Target, the DUF3303 domain-containing protein from Methanosarcinales: MLFMDIITWDPKDHNEMWKRFEKWEYPEGIKVIGEWSDLSSCRHIVLYEVENAESYAEGMYPWLDICRFDSFPVMESGDVAKFMAEHMGYNPVV

Starting design, an antibody Fv with heavy chain HC and light chain LC, each numbered sequentially: VH: EVQLVQSGAEVKKPGESLKISCQAFGYYFADQSIEWIRQMPGQGLEWIGLIKPMNSRTNYNENFKGQATLSADKSSSTAYLQWSSLKASDTAMYFCARAGQENYLIIPRPYWGQGTMVTVSS VL: DVVMTQTPLSLPVTPGEPASISCTSGQSLVDSNGYNDLHWYLQKPGQSPKLLIYKGSKRLSGVPDRFSGSGSGTDFTLKISRVEAEDVGVYFCSQTYEFPFTFGQGTKLEIK

In silico complex, binder last:
Amino acid sequence: MLFMDIITWDPKDHNEMWKRFEKWEYPEGIKVIGEWSDLSSCRHIVLYEVENAESYAEGMYPWLDICRFDSFPVMESGDVAKFMAEHMGYNPVV
Amino acid sequence: EVQLVQSGAEVKKPGESLKISCQAFGYYFADQSIEWIRQMPGQGLEWIGLIKPMNSRTNYNENFKGQATLSADKSSSTAYLQWSSLKASDTAMYFCARAGQENYLIIPRPYWGQGTMVTVSS
Amino acid sequence: DVVMTQTPLSLPVTPGEPASISCTSGQSLVDSNGYNDLHWYLQKPGQSPKLLIYKGSKRLSGVPDRFSGSGSGTDFTLKISRVEAEDVGVYFCSQTYEFPFTFGQGTKLEIK
């Protein structure tokens, strides 16, 4: 299942966050597709696949003391349209 | 399961360059850092640096910055160590190693390649 | 750089007796989560190093329970309760608290 995490932290924790992140390794049940750091704020964005709930938690728990996670499932928009056509009986614009 | 396989031994002359490989098997290569460590004959371990294959982010030991270059090819699951202008003092066994995870913790270097012997002689 | 100092550098041991190796760091290795970023490796003759103990005291799965790690902050100890012939090799402590990562000089354990 594909997830996007928007990760934020307080500015006072900036140096600790980066020191920890430099040594960070993702759990084996997570496959990172891409990750981006916001140039203008204390925010990091990760697009990844995850195998199960345990691996999902393992990617998050070591950070809960200094970071907030806004984590949600995603699908490419083209695949959403295909899903809507197949399962909902709706076929807009095709 | 997880395995790191390094390229074979090399004999070099001072001033030549080196490129050795570390091919990864049995896991998602892009997510796990590869570290490089060397050991001069009869001596201890020296950390060269690490690379994160996903984004090619590197951290180098300052003593080797400008000499060592780390790279990774995600399509072949292979990490590389390049060394410019070898010296006789660069004669060593070169290891690659990978981080792991156990009990929700990052484990340093539970997986090591077999080592690549590099001999630099004039 | 964090300097790691091991003692002794050579450790002859009679089979069946205990062994103890000390590692001292130039600074505290306790990270912001409270873990000690100090680890122990064994390099057997002709082999790559193998991880034994991580985070100061945690034994890697598959490592015999005669190996134990203790200590915190700057002073750490690896103990072998009963040395066996297969334990021969060089033991290294290593820190992953900050870059560059560093190793102790190594302790050569030998059967006398």
């Amino acid at each position: 299942m594909l997830f996007m995490d928007i990760i934020t932290w307080d500015p006072k924790d900036h140096n600790e966050m980066w020191k920890r992140f430099e040594k960070w390794e993702y759990p084996e049940g997570i496959k990172v597709i891409g990750e981006w750091s916001d140039l203008s704020s204390c925010r990091h964005i990760v697009l990844y696949e995850v195998e199960n709930a345990e691996s999902y938690a393992e990617g998050m728990y070591p950070w809960l003391d200094i970071c907030r996670f806004d984590s949600f499932p995603v699908m490419e928009s083209g695949d959403v349209a295909k899903f809507m056509a197949e399962h909902m009986g709706y076929n807009p614009v095709v | 399961e997880v395995q790191l396989v390094q390229s074979g031994a090399e004999v070099k002359k001072p001033g030549e360059s080196l490129k050795i490989s570390c091919q990864a098997f049995g896991y998602y290569f892009a997510d796990q850092s590869i570290e490089w460590i060397r050991q001069m004959p009869g001596q201890g371990l020296e950390w060269i640096g690490l690379i994160k294959p996903m984004n090619s982010r590197t951290n180098y030991n300052e003593n080797f910055k400008g000499q060592a270059t780390l790279s990774a090819d995600k399509s072949s699951s292979t990490a590389y160590l390049q060394w410019s202008s070898l010296k006789a003092s660069d004669t060593a066994m070169y290891f690659c190693a990978r981080a792991g995870q156990e009990n929700y913790l990052i484990i340093p270097r539970p997986y090591w390649g077999q080592g690549t012997m590099v001999t630099v002689s004039s | 750089d964090v300097v790691m100092t091991q003692t002794p550098l050579s450790l002859p041991v009679t089979p069946g007796e205990p062994a103890s190796i000390s590692c001292t760091s130039g600074q505290s290795l306790v990270d912001s989560n409270g873990y000690n970023d100090l680890h122990w490796y064994l390099q057997k003759p002709g082999q790559s190093p193998k991880l034994l103990i991580y985070k100061g005291s945690k034994r890697l799965s598959g490592v015999p329970d005669r190996f134990s790690g203790s200590g915190s902050g700057t002073d750490f100890t690896l103990k072998i309760s009963r040395v066996e012939a297969e334990d021969v090799g060089v033991y290294f402590c290593s820190q992953t608290y900050e870059f560059p990562f560093t190793f102790g000089q190594g302790t050569k354990l030998e059967i006398k």

The structures and binding outcomes described here all came from a structure prediction model; none was measured in the laboratory.

## HC Y104S with LC F99R

This variant changed two aromatic residues of the starting design, Y104 in CDR-H3 and F99 in CDR-L3. The pair is predicted to be harmful. HC Y104 had packed on target E58, and S104 hydrogen-bonded to that residue instead. LC F99 had packed on target E22 and K23; R99 kept E22, adding a salt bridge, but lost K23. Elsewhere, HC K52 lost its salt bridge with target E25 and its bond to the W24 backbone. The new polar contacts probably did not repay the lost aromatic surface and K52 contacts, though the two replacements cannot be separated.

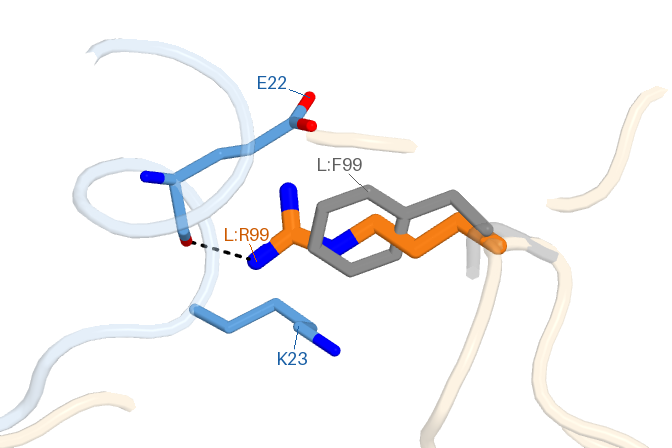
Close-up of LC F99R with target residues E22 and K23; the old side chain is gray, the new one orange and the target blue. The close-ups each come from a single predicted structure, whose polar contacts are dashed; only those that persist from model to model count as bonds in the text.

## HC G100E

G100, in CDR-H3, had no lasting contact with the target, and this variant gave it a negatively charged side chain. The replacement is predicted to be harmless, scoring about level with the starting design, which remained the running best. E100 sat near target E28, a like charge. HC Y104 gained packing on target A57 and P62, while HC Q101 moved its hydrogen bond from the backbone of E28 to that of E58. The mild repulsion expected near E28 may have been offset by these gains.

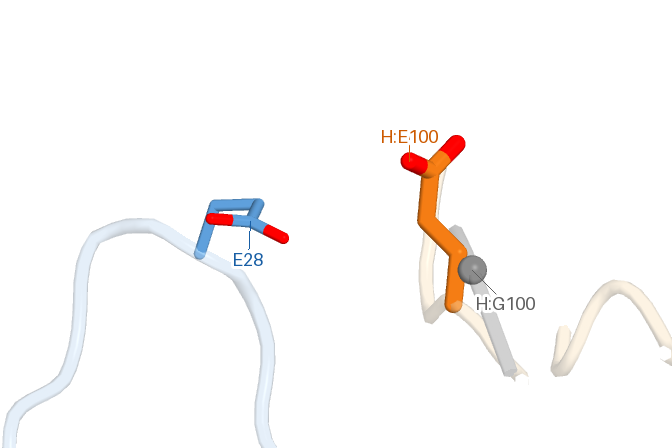
Close-up of HC G100E with target residue E28.

## HC Y28R with LC F101L

Here Y28 in CDR-H1 became arginine and F101 in CDR-L3 became leucine. The variant scores far below the running best. HC Y28 had packed on target K31, its side chain hydrogen-bonding to the backbone of V32, and LC F101 had packed on target K23. Neither new residue could be placed with confidence. An arginine facing K31 would meet a like charge, which may have contributed, but the share owed to each replacement is unknown.

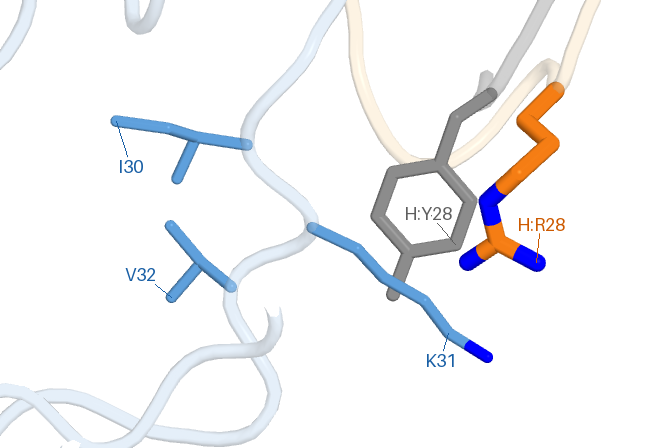
Close-up of HC Y28R with target residues I30, K31 and V32.

## HC Q32N

Q32 lies in CDR-H1, and asparagine keeps its amide on a side chain one carbon shorter. The replacement is predicted to be helpful, and N32 was carried forward in a new running best. Q32 had hydrogen-bonded to the backbone of target Y26. N32 kept that bond and added one to target E25. The shorter amide appears to fit better between these two polar partners.

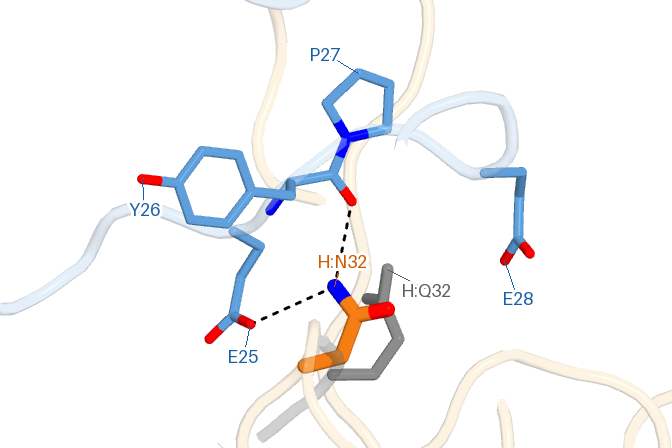
Close-up of HC Q32N with target residues E25, Y26, P27 and E28.

## HC Y28D with HC A99R

This variant put aspartate at Y28 in CDR-H1 and arginine at A99 in CDR-H3. Together they are predicted to diminish binding, so neither was kept. D28 formed a salt bridge with target K31 but gave up the tyrosine's packing on K31 and V32 and its bond to the V32 backbone. R99 paired with target E25 and also reached K23, where A99 had simply packed on E25. Meanwhile, HC D31 and N32 lost hydrogen bonds to the backbones of V32 and Y26. Two well-matched charge pairs apparently did not make up for the disturbed CDR-H1 contacts.

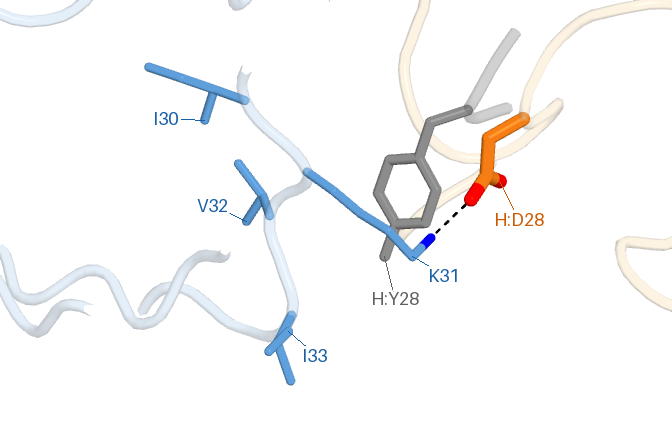
Close-up of HC Y28D with target residues I30, K31, V32 and I33.

## HC N103R with LC N33H

N103 in CDR-H3 and N33 in CDR-L1 both sat at the edge of the interface with only marginal contacts. Replacing them is predicted to boost binding, and both R103 and H33 joined the running best. R103 still made only slight contact with target E58. LC H33 did more: it packed on target R20 and hydrogen-bonded to it and to the backbone of P62. HC N55 also gained a bond to target E35, and HC Q101 one to the backbone of E25. The larger, polar histidine ring may account for part of the gain, but the pair was not tested apart.

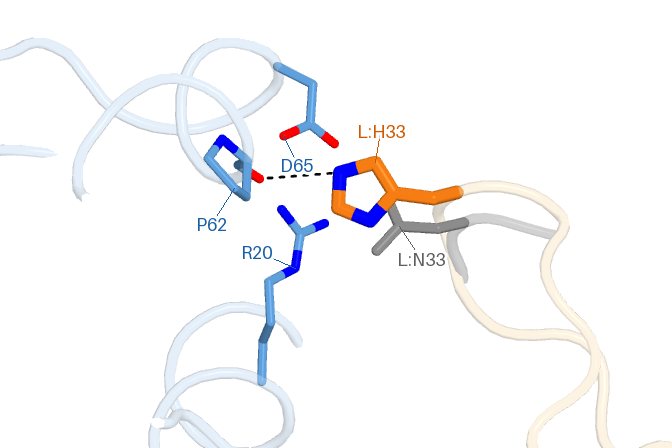
Close-up of LC N33H with target residues R20, P62 and D65.

## HC R103I with LC S32T

The newly introduced R103 became isoleucine, and S32 in CDR-L1 became threonine, which keeps the hydroxyl and adds a methyl group. The variant scores far below the running best. I103 touched target E58 as lightly as R103 had, and T32 kept the serine's hydrogen bonds to target E16 and R20 while adding packing on E16. The losses came elsewhere: HC K52 no longer packed on target E22, nor HC M54 on E35, and HC Q101 lost its bond to the E25 backbone. The contacts at the two edited positions do not explain so large a drop.

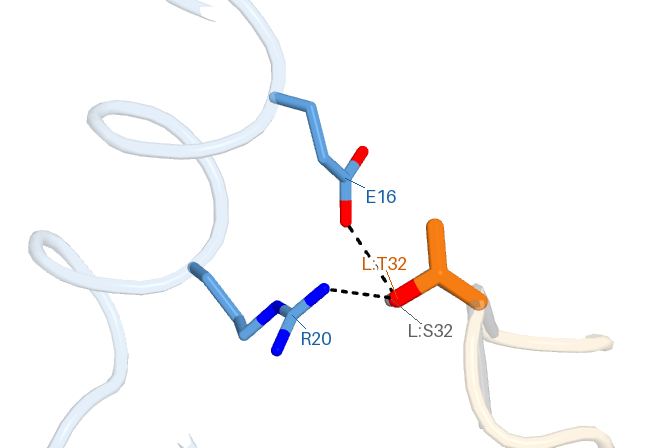
Close-up of LC S32T with target residues E16 and R20.

## HC R98G

R98, at the start of CDR-H3, held a salt bridge with target E28; glycine has no side chain to replace it. This single replacement is predicted to be strongly harmful. G98 could not be placed confidently against the target, and the salt bridge was gone. The likeliest reason is the loss of a positive charge opposite an acidic residue, and R98 stayed.

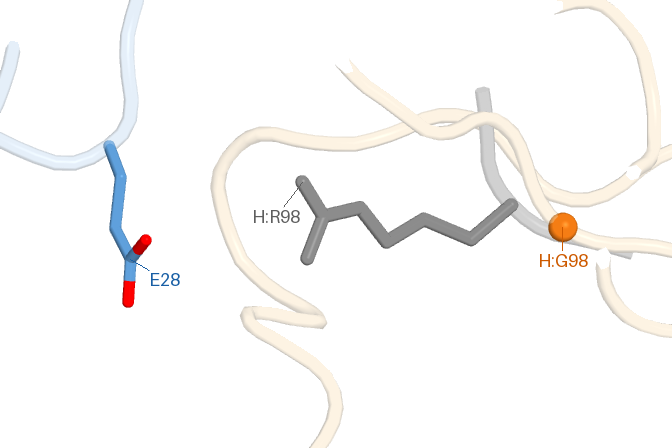
Close-up of HC R98G with target residue E28.

## HC Q101L

Q101, near the middle of CDR-H3, packed on target W24 and P27 and hydrogen-bonded to the backbone of E25. Leucine is similar in size but cannot form that bond. The replacement is predicted to be harmless, about level with the running best, and was not carried forward. L101 packed more widely, on W24, E25, P27 and E58. HC R103 gained a backbone hydrogen bond to E58, while HC I106 lost packing on E25. Added hydrophobic contact probably balanced the lost hydrogen bond.

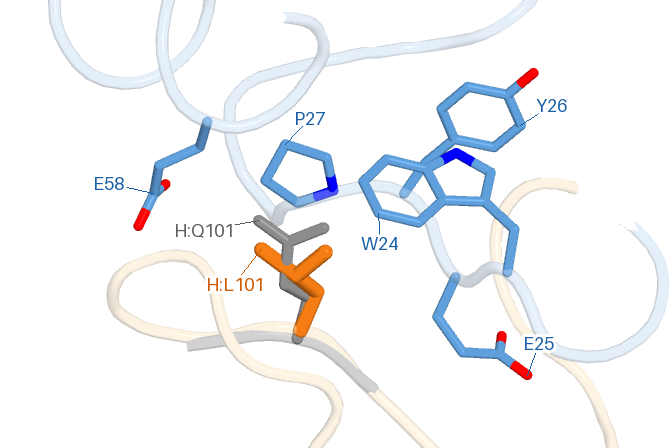
Close-up of HC Q101L with target residues W24, E25, Y26, P27 and E58.

## HC Y104F

At Y104 in CDR-H3, phenylalanine keeps the ring and drops only the hydroxyl. The variant scores about the same as the running best, which was left unchanged. Y104 had packed on target A57, E58, Y61 and P62; F104 held all but A57. HC Q101 also lost its bond to the E25 backbone. The hydroxyl seems dispensable, with the aromatic ring supplying most of the contact.

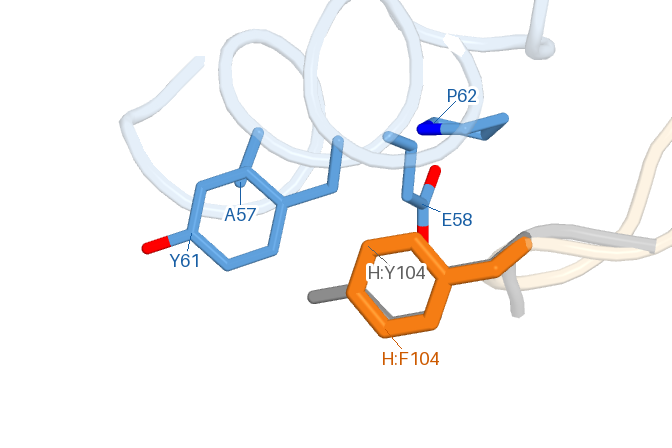
Close-up of HC Y104F with target residues A57, E58, Y61 and P62.

## HC Y28H with HC I106R

Histidine replaced Y28 in CDR-H1, and arginine replaced I106, a hydrophobic residue in CDR-H3 that packed on target W24 and E25. The pair is predicted to be severely harmful. Neither H28 nor R106 settled into a confident position, so the contacts of Y28 with target K31 and V32 were lost along with those of I106. A long charged side chain is a poor substitute for isoleucine against W24, though the histidine may share the blame.

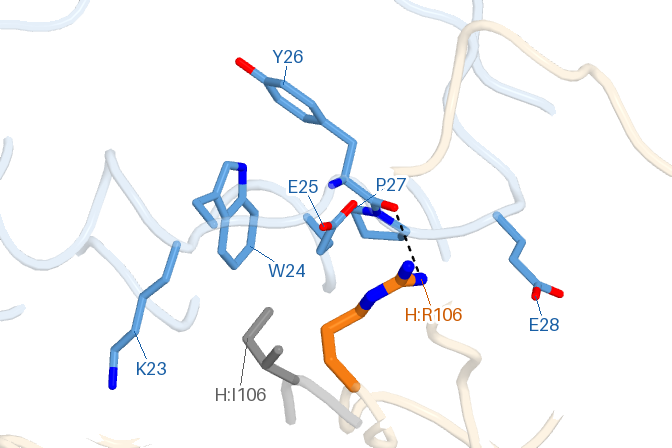
Close-up of HC I106R with target residues K23, W24, E25, Y26, P27 and E28.

## HC D31N

D31 in CDR-H1 packed on target Y26 and hydrogen-bonded to the backbone of V32. Asparagine has nearly the same shape without the negative charge. This replacement is predicted to be helpful, and N31 entered the running best. It kept both contacts, extended its side-chain hydrogen bonds to the backbones of target P27 and I30, and formed a backbone-to-backbone bond with Y26. A neutral amide probably suits this stretch of exposed target backbone better than a carboxylate.

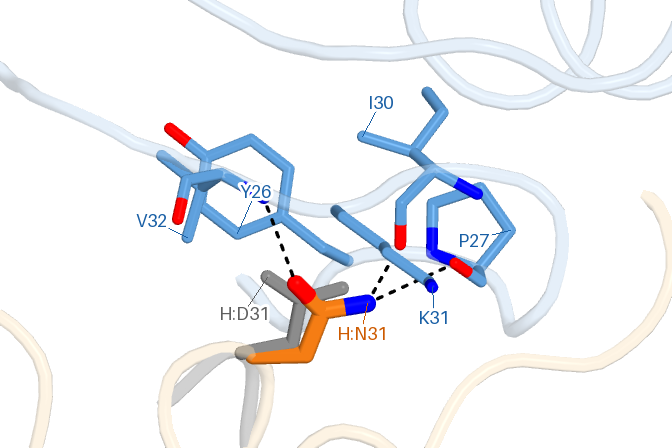
Close-up of HC D31N with target residues Y26, P27, I30, K31 and V32.

## HC N32G

This variant removed the side chain of N32, the CDR-H1 residue bonded to target E25 and the backbone of Y26. The replacement is predicted to diminish binding greatly. G32 kept only a slight touch on E25. Its neighbor HC N31 lost its bonds to the backbones of Y26 and P27, and HC K52 lost its salt bridge with E25. Without the amide, and with glycine's added flexibility, this part of the loop may no longer hold its place.

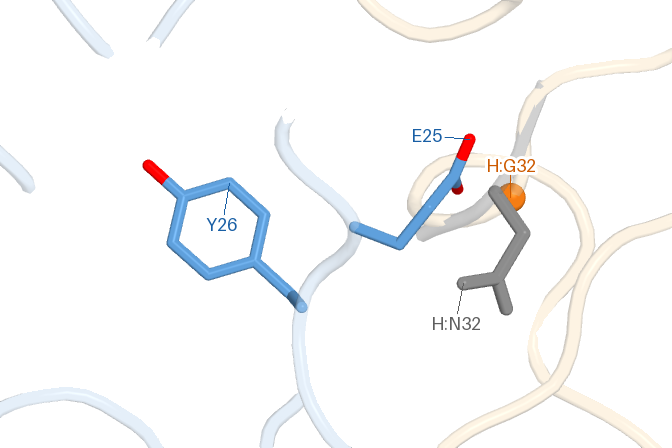
Close-up of HC N32G with target residues E25 and Y26.

## HC G100E with HC Q101L

Two CDR-H3 replacements already seen singly were combined on the newer background. Together they are predicted to be harmless, again about level with the running best, and neither was adopted. E100 made only slight contact with target E25. L101 packed on W24, E25 and P27 but lacked the glutamine's bond to the backbone of E58. HC R103 lost a salt bridge with target E54, and LC H33 its bond to R20. The wider hydrophobic contact of L101 may have offset these losses.

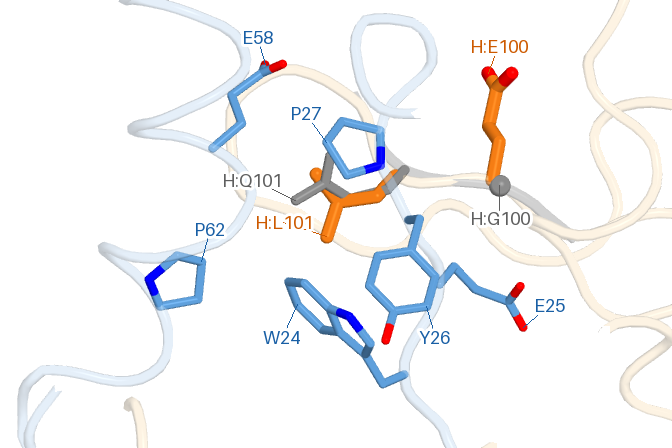
Close-up of HC Q101L and HC G100E with target residues W24, E25, Y26, P27, E58 and P62.

## HC N31G with HC I106V

Glycine replaced N31 in CDR-H1, and valine, one carbon shorter, replaced I106 in CDR-H3. The variant scores far below the running best. G31 kept only faint contact with target E25 and Y26, losing the whole set of hydrogen bonds to the target backbone. V106 still packed on W24 and E25, as isoleucine had. HC M54 also lost packing on G34 and E35. The missing amide at position 31 is the more likely cause, though the valine was not tested alone.

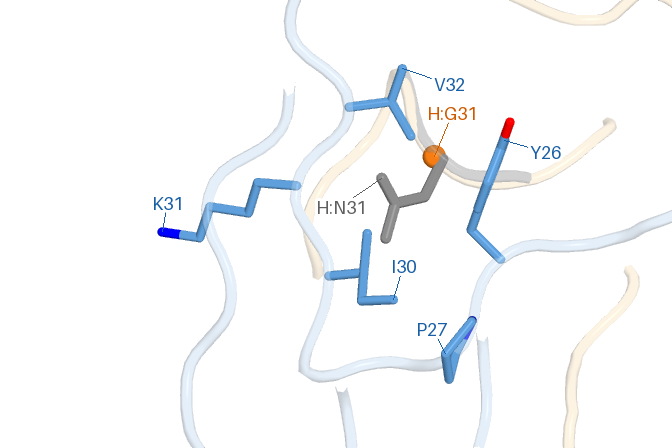
Close-up of HC N31G with target residues Y26, P27, I30, K31 and V32.

## HC A99I with LC F101Y

A99 in CDR-H3 became the bulkier isoleucine, and F101 in CDR-L3 gained a hydroxyl as tyrosine. The pair is predicted to be strongly harmful. I99 lost the alanine's packing on target E25, and Y101 only grazed K23, where F101 had packed. HC I106 gained contacts with P27 and E58, and HC R109 a salt bridge with E28, but HC N31 lost its backbone bond to Y26. Extra bulk at position 99 may have shifted the loop, although the tyrosine could also have contributed.

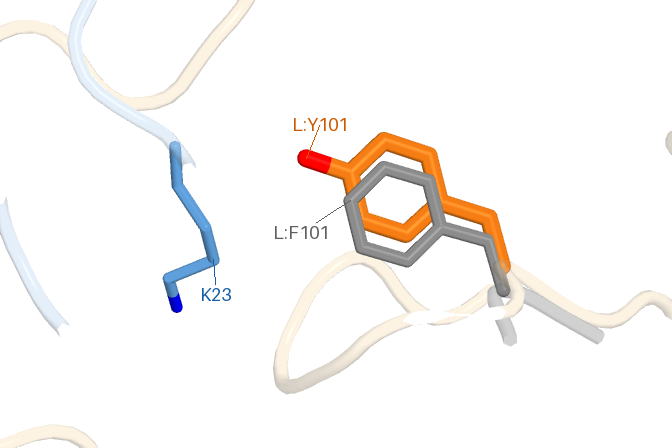
Close-up of LC F101Y with target residue K23.

## HC M54L with HC G100S

M54 in CDR-H2 packed along target V32, I33, G34 and E35, and leucine offers a similar hydrophobic surface. In the same variant, serine replaced G100 in CDR-H3. The pair is predicted to boost binding, and both were carried forward. L54 packed on the same four residues, and S100, like the glycine, barely met E25. The one new contact was a hydrogen bond from HC Q101 to the backbone of E25. The contacts explain little of the gain and do not show which replacement mattered.

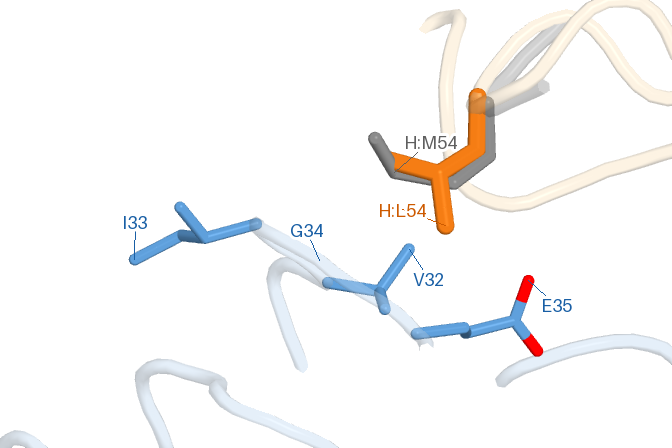
Close-up of HC M54L with target residues V32, I33, G34 and E35.

## The final design

The last variant was the overall best, predicted to bind far better than the starting design. It carries HC D31N, Q32N, M54L, G100S and N103R, and LC N33H.

Final design, HC and LC: VH: EVQLVQSGAEVKKPGESLKISCQAFGYYFANNSIEWIRQMPGQGLEWIGLIKPLNSRTNYNENFKGQATLSADKSSSTAYLQWSSLKASDTAMYFCARASQERYLIIPRPYWGQGTMVTVSS VL: DVVMTQTPLSLPVTPGEPASISCTSGQSLVDSHGYNDLHWYLQKPGQSPKLLIYKGSKRLSGVPDRFSGSGSGTDFTLKISRVEAEDVGVYFCSQTYEFPFTFGQGTKLEIK

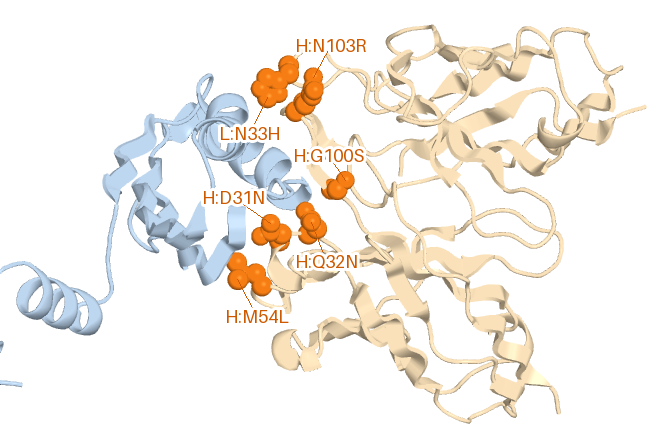
The whole final complex, with the target pale blue, the binder pale orange and the side chains that differ from the start shown as orange spheres.

## What this target wants from a binder

The predictions favor a CDR-H1 that lines the target's 25–32 stretch with neutral, polar side chains. Asparagine did best at HC 31 and 32, bonding to the target backbone and E25, and glycine should be avoided at 32 and probably at 31. Tyrosine is the safest choice at HC 28: arginine, aspartate and histidine all appeared in losing variants, though never alone.

In CDR-H3, R98 should stay to pair with target E28; its loss alone was very costly. Position 104 wants an aromatic ring, with or without the hydroxyl, to cover A57, E58, Y61 and P62. Position 101 accepts glutamine or leucine. Position 106 seems to need a hydrophobic residue against W24, and 99 a small one, but both were tested only in pairs. Position 100 is tolerant, as glutamate there was neutral.

A hydrophobic side chain at HC 54 suits V32 to E35, with leucine perhaps better than methionine. On the light chain, histidine at 33 looks promising beside R20 and P62, and phenylalanine is worth keeping at 99 and 101, with the doubt that comes from paired tests.

Above all, a new salt bridge was no guarantee of a better prediction when it cost packing or hydrogen bonds to the target backbone.